Scientist: The target is the chemoreceptor glutamine deamidase CheD from Halobacteriovorax: MVSSRIVRVNIGEVKVGRGEELLKATLGSCVGISFFDTINKKCALAHCLLPESHEGYGIGAKYVNQAVESLVALMKVRDRDQREFIVSYAGGANMMGQIKLDKNNEIGERNLSALKLILKKYHFRVKEFDSGKNYGRQMSIDCKTGEVEVTRLAS

The starting design is an 83-residue minibinder: MKVDYKKLFKDVKKLAKKNKDEKDMDKVVEKFKKFIKDAIKKAGLEDEDVEDFAEQYKEAAGLELLAFNPNATEKDLDRLLED

The two are predicted to dock like this:
């Protein structure tokens, strides 16, 4: 990666990039969702914490459903052939490991399930990267090439 | 550099349990923010690892706060994440 400018996408954020930008997120139980516009070479990355909200919300990524709607809006998917977009995702770990089941231990799984269900309503080209399990990851998308990299955090 | 995630999640869960009955969410959020700041400082991480560590701490703290304190709302989580 030569001369990339790293742009961190924090929890609850969604950011759009292009050119030399590399969008990056560190994921535990959160899900990272990237969009790549293969025609205009524009990318986005969302960093989602919670599965769904049914209340009104603006642009953002705190919830998986909010994030997908925000990505669709920010990437101007309406009136486009959705197959021009590659949607990639990763994360959704159970970071507690040995901890007995409680609602927070299942958040990662719930985030992934919500995302998969939502994406079935669209016709994007979808790629699943390293997801679930019990370790953290870094996810990045290179806005010049659309290449997604997901690497396990050292432990 | 090795991050001790088992200790991180254990300590965050303890803090959440200690504050499960507190009704003053300003006080609770500030305790969590201070806890995170102290943990980052104590870890002695390189600058680029600090941001990753801080994000994982905030995630864990926010989720445990919501799980253990019935007075906590998602707005309190937002306040925790803003820094």
């Amino acid at each position: 990666m030569v001369s990339s400018r790293i742009v961190r996408v924090n929890i609850g954020e969604v950011k759009v990039g292009r050119g030399e930008e590399l969008l990056k997120a560190t994921l535990g139980s959160c899900v990272g969702i990237s969009f790549f516009d293969t025609i205009n070479k524009k990318c986005a990355l969302a960093h989602c914490l919670l599965p769904e909200s049914h209340e009104g919300y603006g642009i953002g990524a705190k919830y998986v459903n909010q994030a997908v709607e925000s990505l669709v809006a920010l990437m101007k998917v309406r009136d486009r052939d959705q197959r021009e977009f590659i949607v990639s995702y990763a994360g959704g770990a159970n970071m507690m490991g040995q901890i007995k089941l409680d609602k927070n231990n299942e958040i990662g799984e719930r985030n992934l399930s919500a995302l998969k269900l939502i994406l079935k309503k669209y016709h994007f080209r979808v790629k699943e990267f390293d997801s679930g399990k019990n370790y953290g990851r870094q996810m990045s998308i290179d806005c010049k090439t659309g290449e997604v990299e997901v690497t396990r955090l050292a432990s | 550099m090795k991050v001790d995630y088992k200790k991180l999640f254990k300590d965050v869960k303890k803090l959440a349990k200690k504050n499960k009955d507190e009704k003053d969410m300003d006080k609770v959020v500030e305790k969590f923010k201070k806890f995170i700041k102290d943990a980052i400082k104590k870890a002695g991480l390189e600058d680029e690892d600090v941001e990753d560590f801080a994000e994982q701490y905030k995630e864990a703290a926010g989720l445990e706060l919501l799980a253990f304190n019935p007075n906590a709302t998602e707005k309190d989580l937002d306040r925790l994440l803003e820094d």

Where do they meet?

Colleague: Binder helix 3 lies across the target's strand residues Arg8 and Thr26 and its loops at Asn10 to Ile11 and Gly28 to Cys30. Helix 4 faces target Leu49, Lys62 and Tyr63, and helix 1 meets target Met95 and Met96. All structures and binding effects here are computed, not measured, and may be mistaken.

Scientist: Each step is compared with the best design so far, the reference. Does E64D weaken binding?

Colleague: No, predicted binding looks unaffected, and the reference stays. Glu64 in helix 3 only grazes target Met96 and Asn104, and the shorter aspartate just brushes target Ile99.

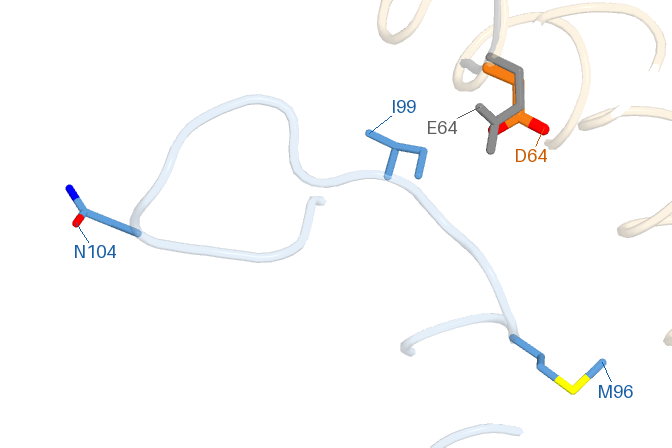
E64D near target Met96, Ile99 and Asn104, with the old side chain gray, the new one orange and target residues blue. Dashes in these pictures mark polar contacts in a single prediction; the text counts only contacts that most of the models share.

Scientist: Does E55Q+D74 replacing glutamate, that is E55Q+E74D, strengthen or weaken the complex?

Colleague: It is predicted to strengthen it, and becomes the reference. In helix 3, Gln55 keeps the hydrogen bond to the target's Ile11 backbone and adds one to Asn10. In helix 4, Asp74 retains only its bond to target Tyr63. The neutral amide may suit that loop better, but neither change is tested alone.

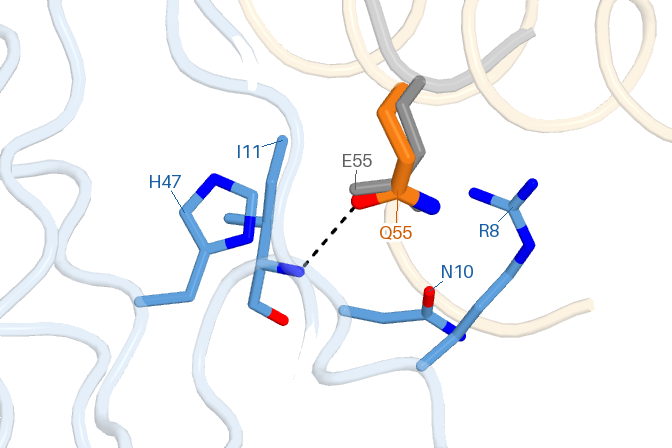
E55Q with target Arg8, Asn10, Ile11 and His47.

Scientist: Does F9Y+K13M leave affinity intact?

Colleague: Yes, predicted affinity is about the same, so the reference stands. In helix 1, Tyr9 rests against target Met95 and Met96 as phenylalanine does. Met13 trades a salt bridge with target Asp102 for nonpolar contact with Met96 and Ile99, perhaps an even exchange.

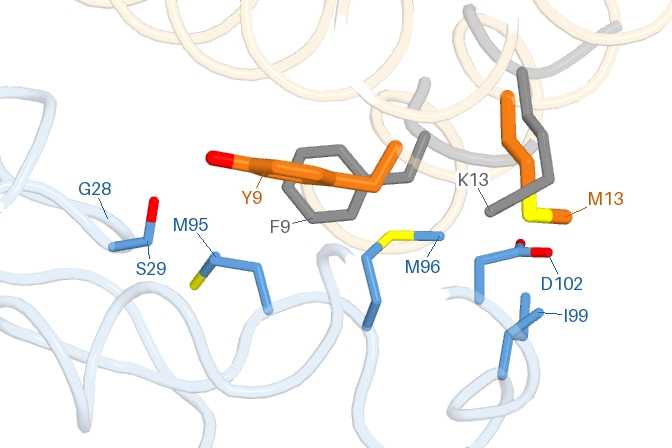
F9Y+K13M with target Met95, Met96, Ile99 and Asp102.

Scientist: Would D78I hurt how the binder sticks?

Colleague: Yes, it's predicted to hurt badly. Asp78 in helix 4 forms a salt bridge with target Lys62, which isoleucine cannot do. That loss is a plausible cause, though the variant cannot be placed reliably.

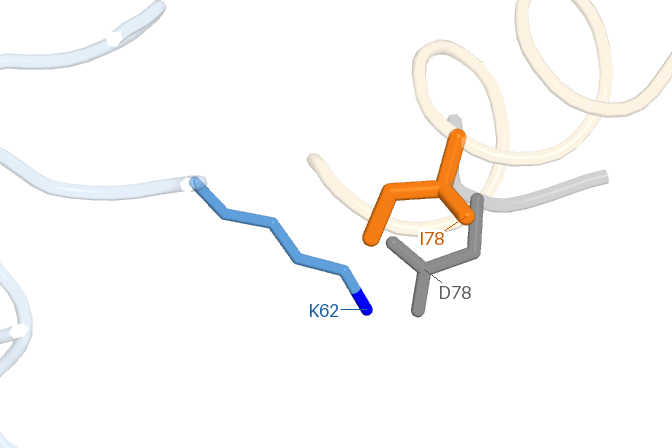
D78I with target Lys62.

Scientist: If we make Q55S+L63S, do we lose affinity?

Colleague: Yes, predicted affinity falls. Gln55 bonds to target Asn10 and Ile11, while Leu63, also in helix 3, lies against target Leu49 and Ile107. Both serines make only glancing contact, probably being too short.

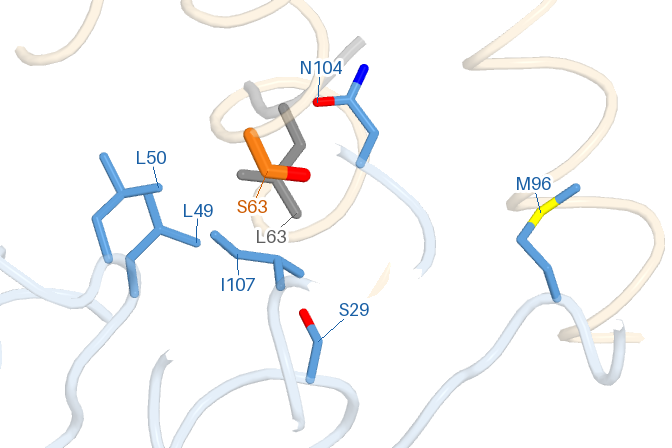
L63S with target Leu49, Leu50, Asn104 and Ile107.

Scientist: Does E48Y+E59T bring stronger binding than the reference?

Colleague: No, modelled binding weakens sharply, with no dependable pose. In helix 3, Glu48 hardly reaches target Arg8, but Glu59 hydrogen-bonds to the target's backbone at Gly28 and Ser29. Threonine's shorter reach is the likelier culprit, though the changes come together.

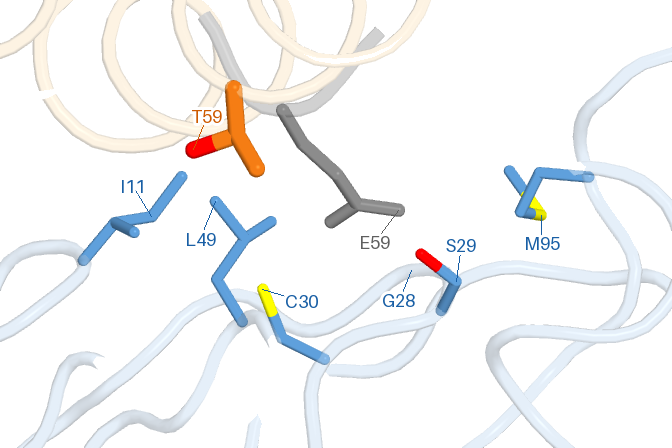
E59T laid onto the earlier pose, with target Gly28, Ser29 and Cys30.

Scientist: Does E51R weaken binding?

Colleague: Yes, greatly, in the prediction. Glu51 in helix 3 sits against target Arg8, so arginine would bring positive charges together. Repulsion is an inference, since the variant's placement is uncertain.

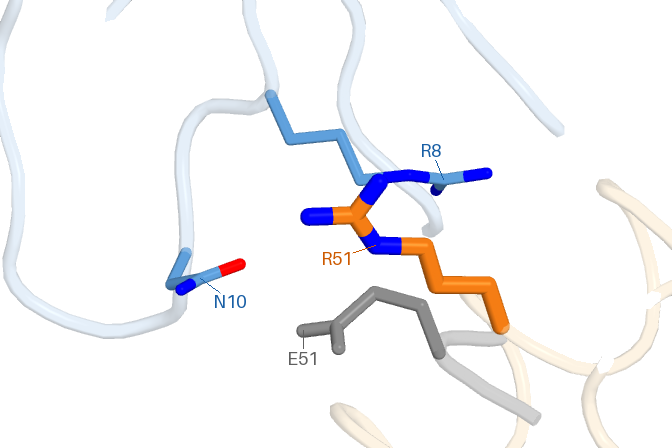
E51R laid onto the earlier pose, with target Arg8 and Asn10.

Scientist: Does F9K+E59K strengthen or weaken the complex?

Colleague: It is predicted to weaken it severely, leaving no trustworthy pose. Phe9 normally leans on target Met95 and Met96, and Glu59 accepts hydrogen bonds from the target's Ser29 loop. Lysine's side chain cannot accept them, which may matter most, but either change could contribute.

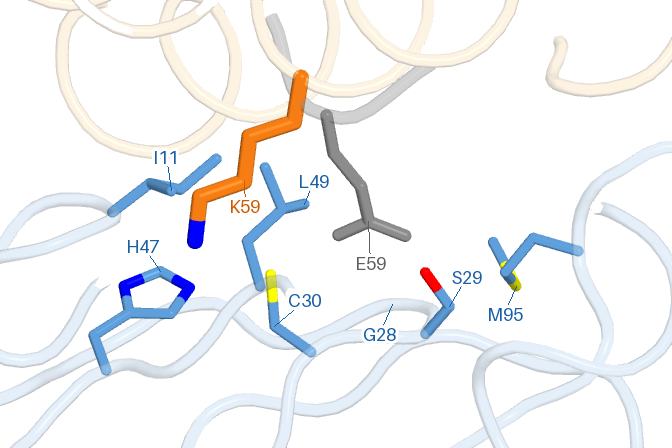
E59K laid onto the earlier pose, with target Gly28, Ser29 and Cys30.

Scientist: Does Q56M leave affinity intact?

Colleague: Predicted affinity actually increases, making this the reference. Gln56 in helix 3 contacts target Thr26, while methionine also reaches Gly28, Met95 and Leu153. A flexible nonpolar chain seems to fill this patch better, even though binder Gln55 loses its hydrogen bond to target Asn10.

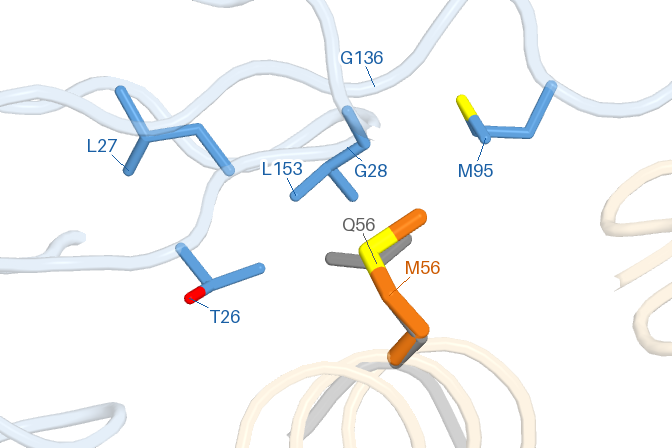
Q56M with target Thr26, Gly28, Met95 and Leu153.

Scientist: Would K6I+L66I hurt binding?

Colleague: No real effect is expected, and neither is kept. In helix 1, Lys6 contacts target Met96, whereas Ile6 skims Met95. At binder position 66 in helix 3, either side chain only brushes target Leu50.

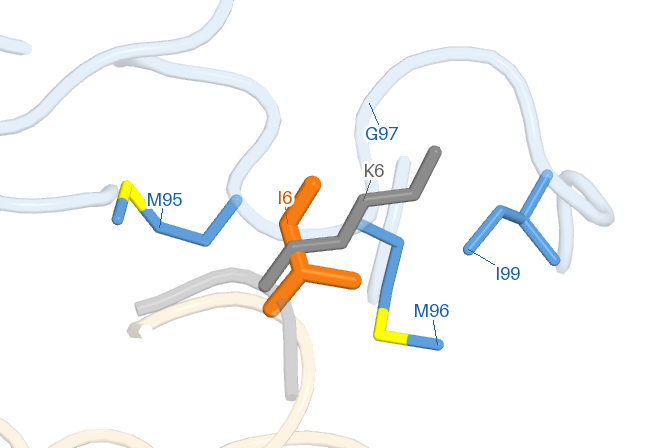
K6I with target Met95 and Met96.

Scientist: If we make D78L, do we lose affinity?

Colleague: Yes, computed affinity falls steeply. Leu78 still touches target Lys62, but the salt bridge disappears and the binder shifts. Together with D78I, this suggests that nonpolar contact cannot replace the charge.

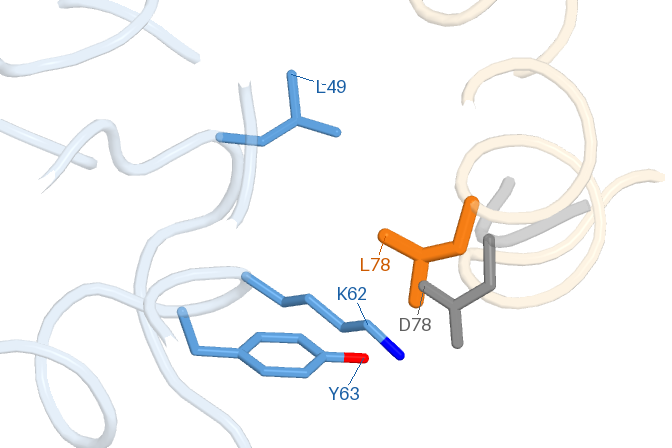
D78L with target Leu49, Lys62 and Tyr63, the old binder laid onto the new pose.

Scientist: Does Q55F+D74W bind more strongly than the reference?

Colleague: No, predicted binding is far weaker, with no reliable placement. In the reference, Gln55 bonds to the target's Ile11 backbone, and Asp74 pairs with target Lys62 and bonds to Tyr63. Bulky aromatics probably disrupt these polar contacts, though their separate effects are unknown.

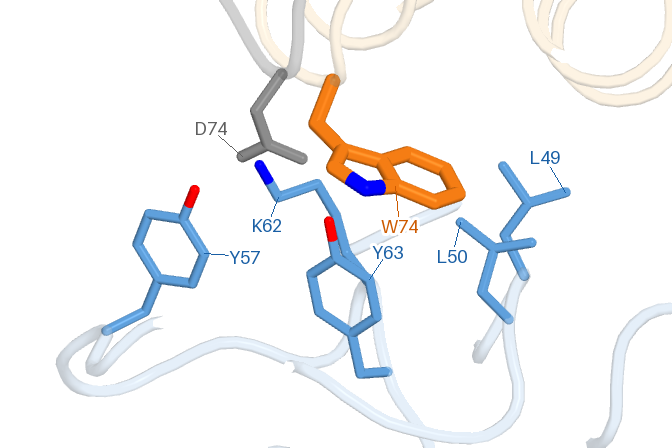
D74W laid onto the earlier pose, with target Tyr57, Lys62 and Tyr63.

Scientist: Does V3R+Y5R weaken binding?

Colleague: Yes, it is predicted to. Tyr5 in helix 1 lies against target Met95 and Leu153, nonpolar residues that Arg5 merely grazes. In the preceding loop, Arg3 loses valine's faint contact with target Ser155. Either loss could matter.

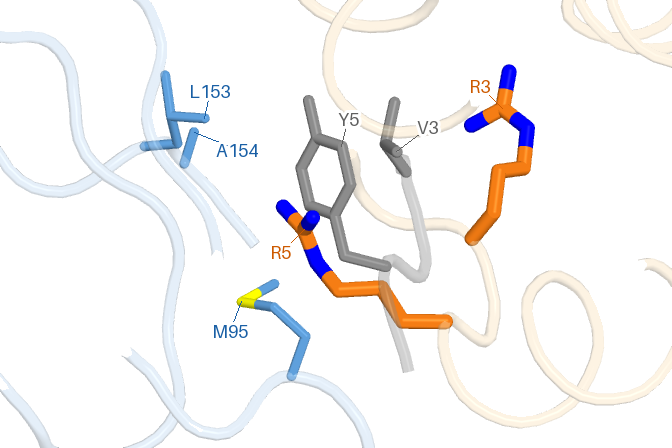
V3R+Y5R with target Met95, Leu153 and Ala154.

Scientist: Does E59W strengthen or weaken the complex?

Colleague: It weakens the modelled complex drastically, and no convincing pose emerges. Glu59 bonds to the target's backbone at Gly28, Ser29 and Cys30. This single change suggests that the loop suits a carboxylate and cannot accommodate a large ring.

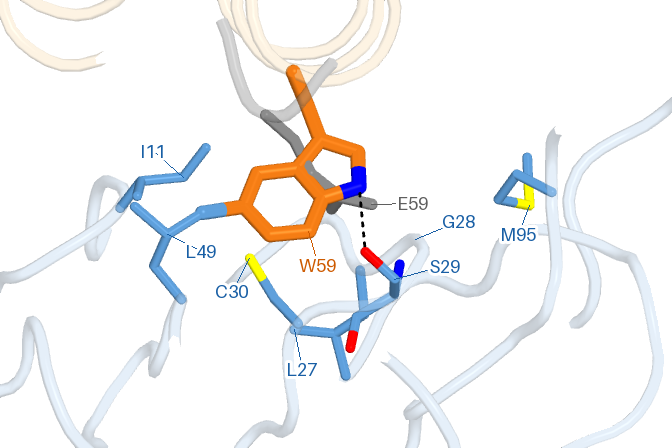
E59W with target Gly28, Ser29 and Cys30.

Scientist: Does F9K+Q55K leave affinity intact?

Colleague: No, predicted affinity drops a long way. Positive charges replace the ring against target Met95 and Met96 and the amide beside target Asn10 and Ile11. The pose is too uncertain to show which is less welcome.

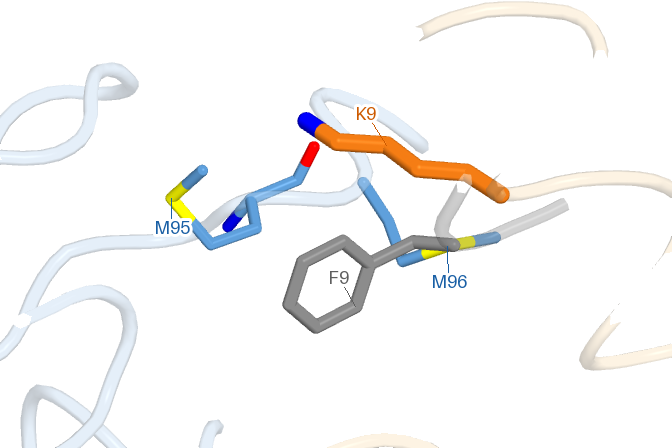
F9K laid onto the earlier pose, with target Met95 and Met96.

Scientist: Would F9R+G62A hurt how the binder sticks?

Colleague: No, it's predicted to help, and both enter the reference. Arg9 keeps contact with target Met96, Ala62 in helix 3 just reaches target Leu49, and binder Leu66 settles against target Leu50. Alanine may steady the helix better than glycine, but other packing is lost, and neither change can take sole credit.

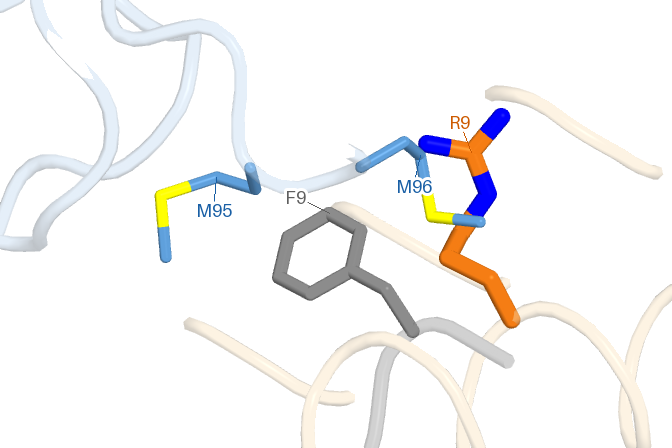
F9R with target Met95 and Met96.

Scientist: If we make Y57A in the binder, do we lose affinity?

Colleague: No, we gain predicted affinity, and this becomes the reference. Neither residue at this helix 3 position contacts the target steadily, so direct contacts don't explain it. The binder may settle differently, as its Arg9 gains contact with target Met95 and its Asp52 with target Gln138.

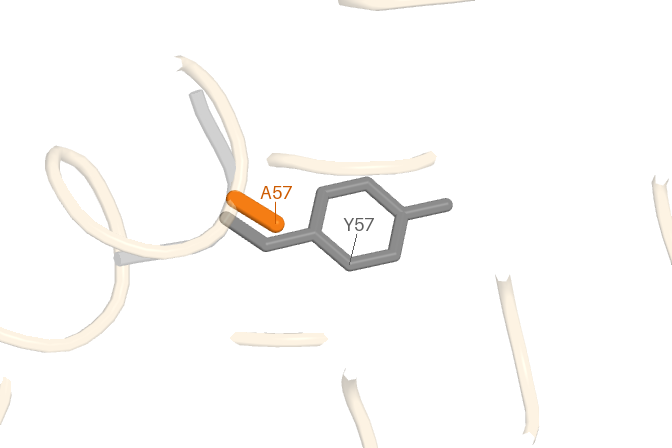
Binder change Y57A, with no target residue close enough to draw.

Scientist: Does R9K+D78E bring stronger binding than the reference?

Colleague: No, computed binding weakens. Lys9 still meets target Met95 and Met96, and Glu78 still pairs with target Lys62. Binder Leu77 loses contact with that lysine, but otherwise the contacts explain little.

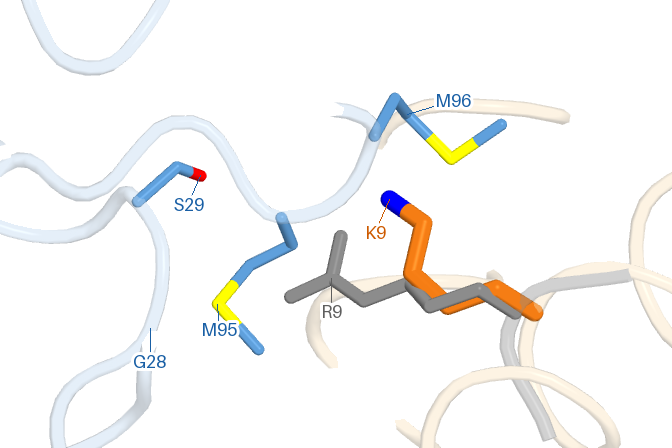
R9K with target Met95 and Met96.

Scientist: Does V3S weaken binding?

Colleague: Yes, according to the prediction. Serine loses valine's light touch on target Ser155, and the contacts gained with Y57A disappear. Valine may help position the binder indirectly.

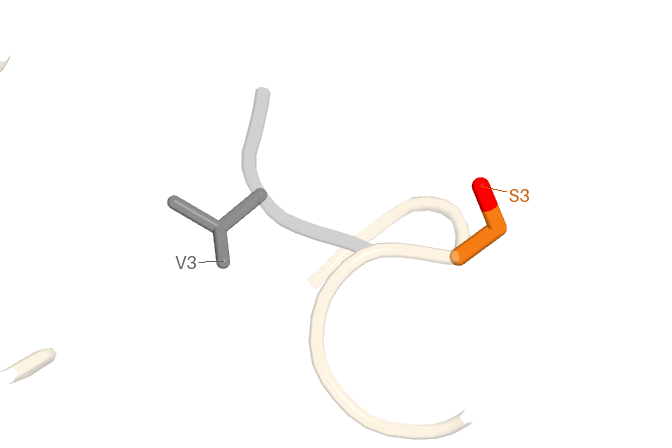
V3S, the old binder laid onto the new pose, with no target residue close enough to draw.

Scientist: Which design is best overall?

Colleague: The one carrying F9R+E55Q+Q56M+Y57A+G62A+E74D, predicted to bind far better than the start, with a confidently modelled interface: MKVDYKKLRKDVKKLAKKNKDEKDMDKVVEKFKKFIKDAIKKAGLEDEDVEDFAQMAKEAAALELLAFNPNATDKDLDRLLED

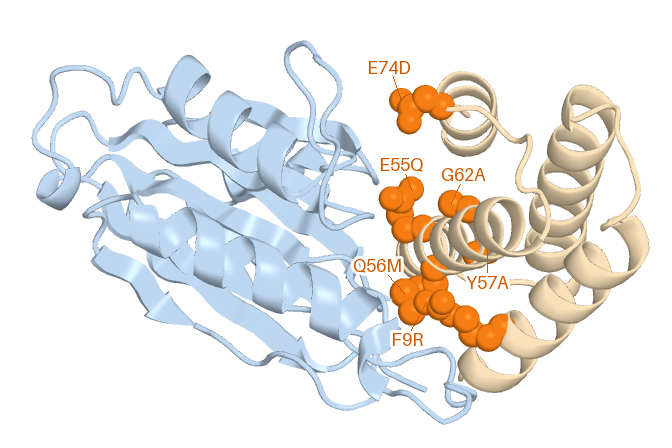
The final complex, target pale blue and binder pale orange, with side chains that differ from the start as orange spheres.

Scientist: What does this target want from a binder?

Colleague: The predictions favor well-placed acidic side chains: Glu59 at the target's Gly28 to Cys30 backbone, Asp74 and Asp78 at target Lys62, and Glu51 and Asp52 beside target Arg8. Gln55 supplies an amide for target Asn10 and Ile11.

Around these, they favor nonpolar packing, with Met56 against target Thr26, Met95 and Leu153, Tyr5 on target Leu153, and Ala62, Leu63 and Leu77 around target Leu49. The long chain of Arg9 can cover the target's Met95 and Met96. Alanine at binder position 57 and valine at 3 are preferred despite little or no direct contact.

They argue against a positive charge at binder position 51, replacing Glu59, and nonpolar residues at 78. Less certainly, because the changes come in pairs, they disfavor serine at 55 or 63, lysine at 9 or 55, and large aromatics at 55 or 74.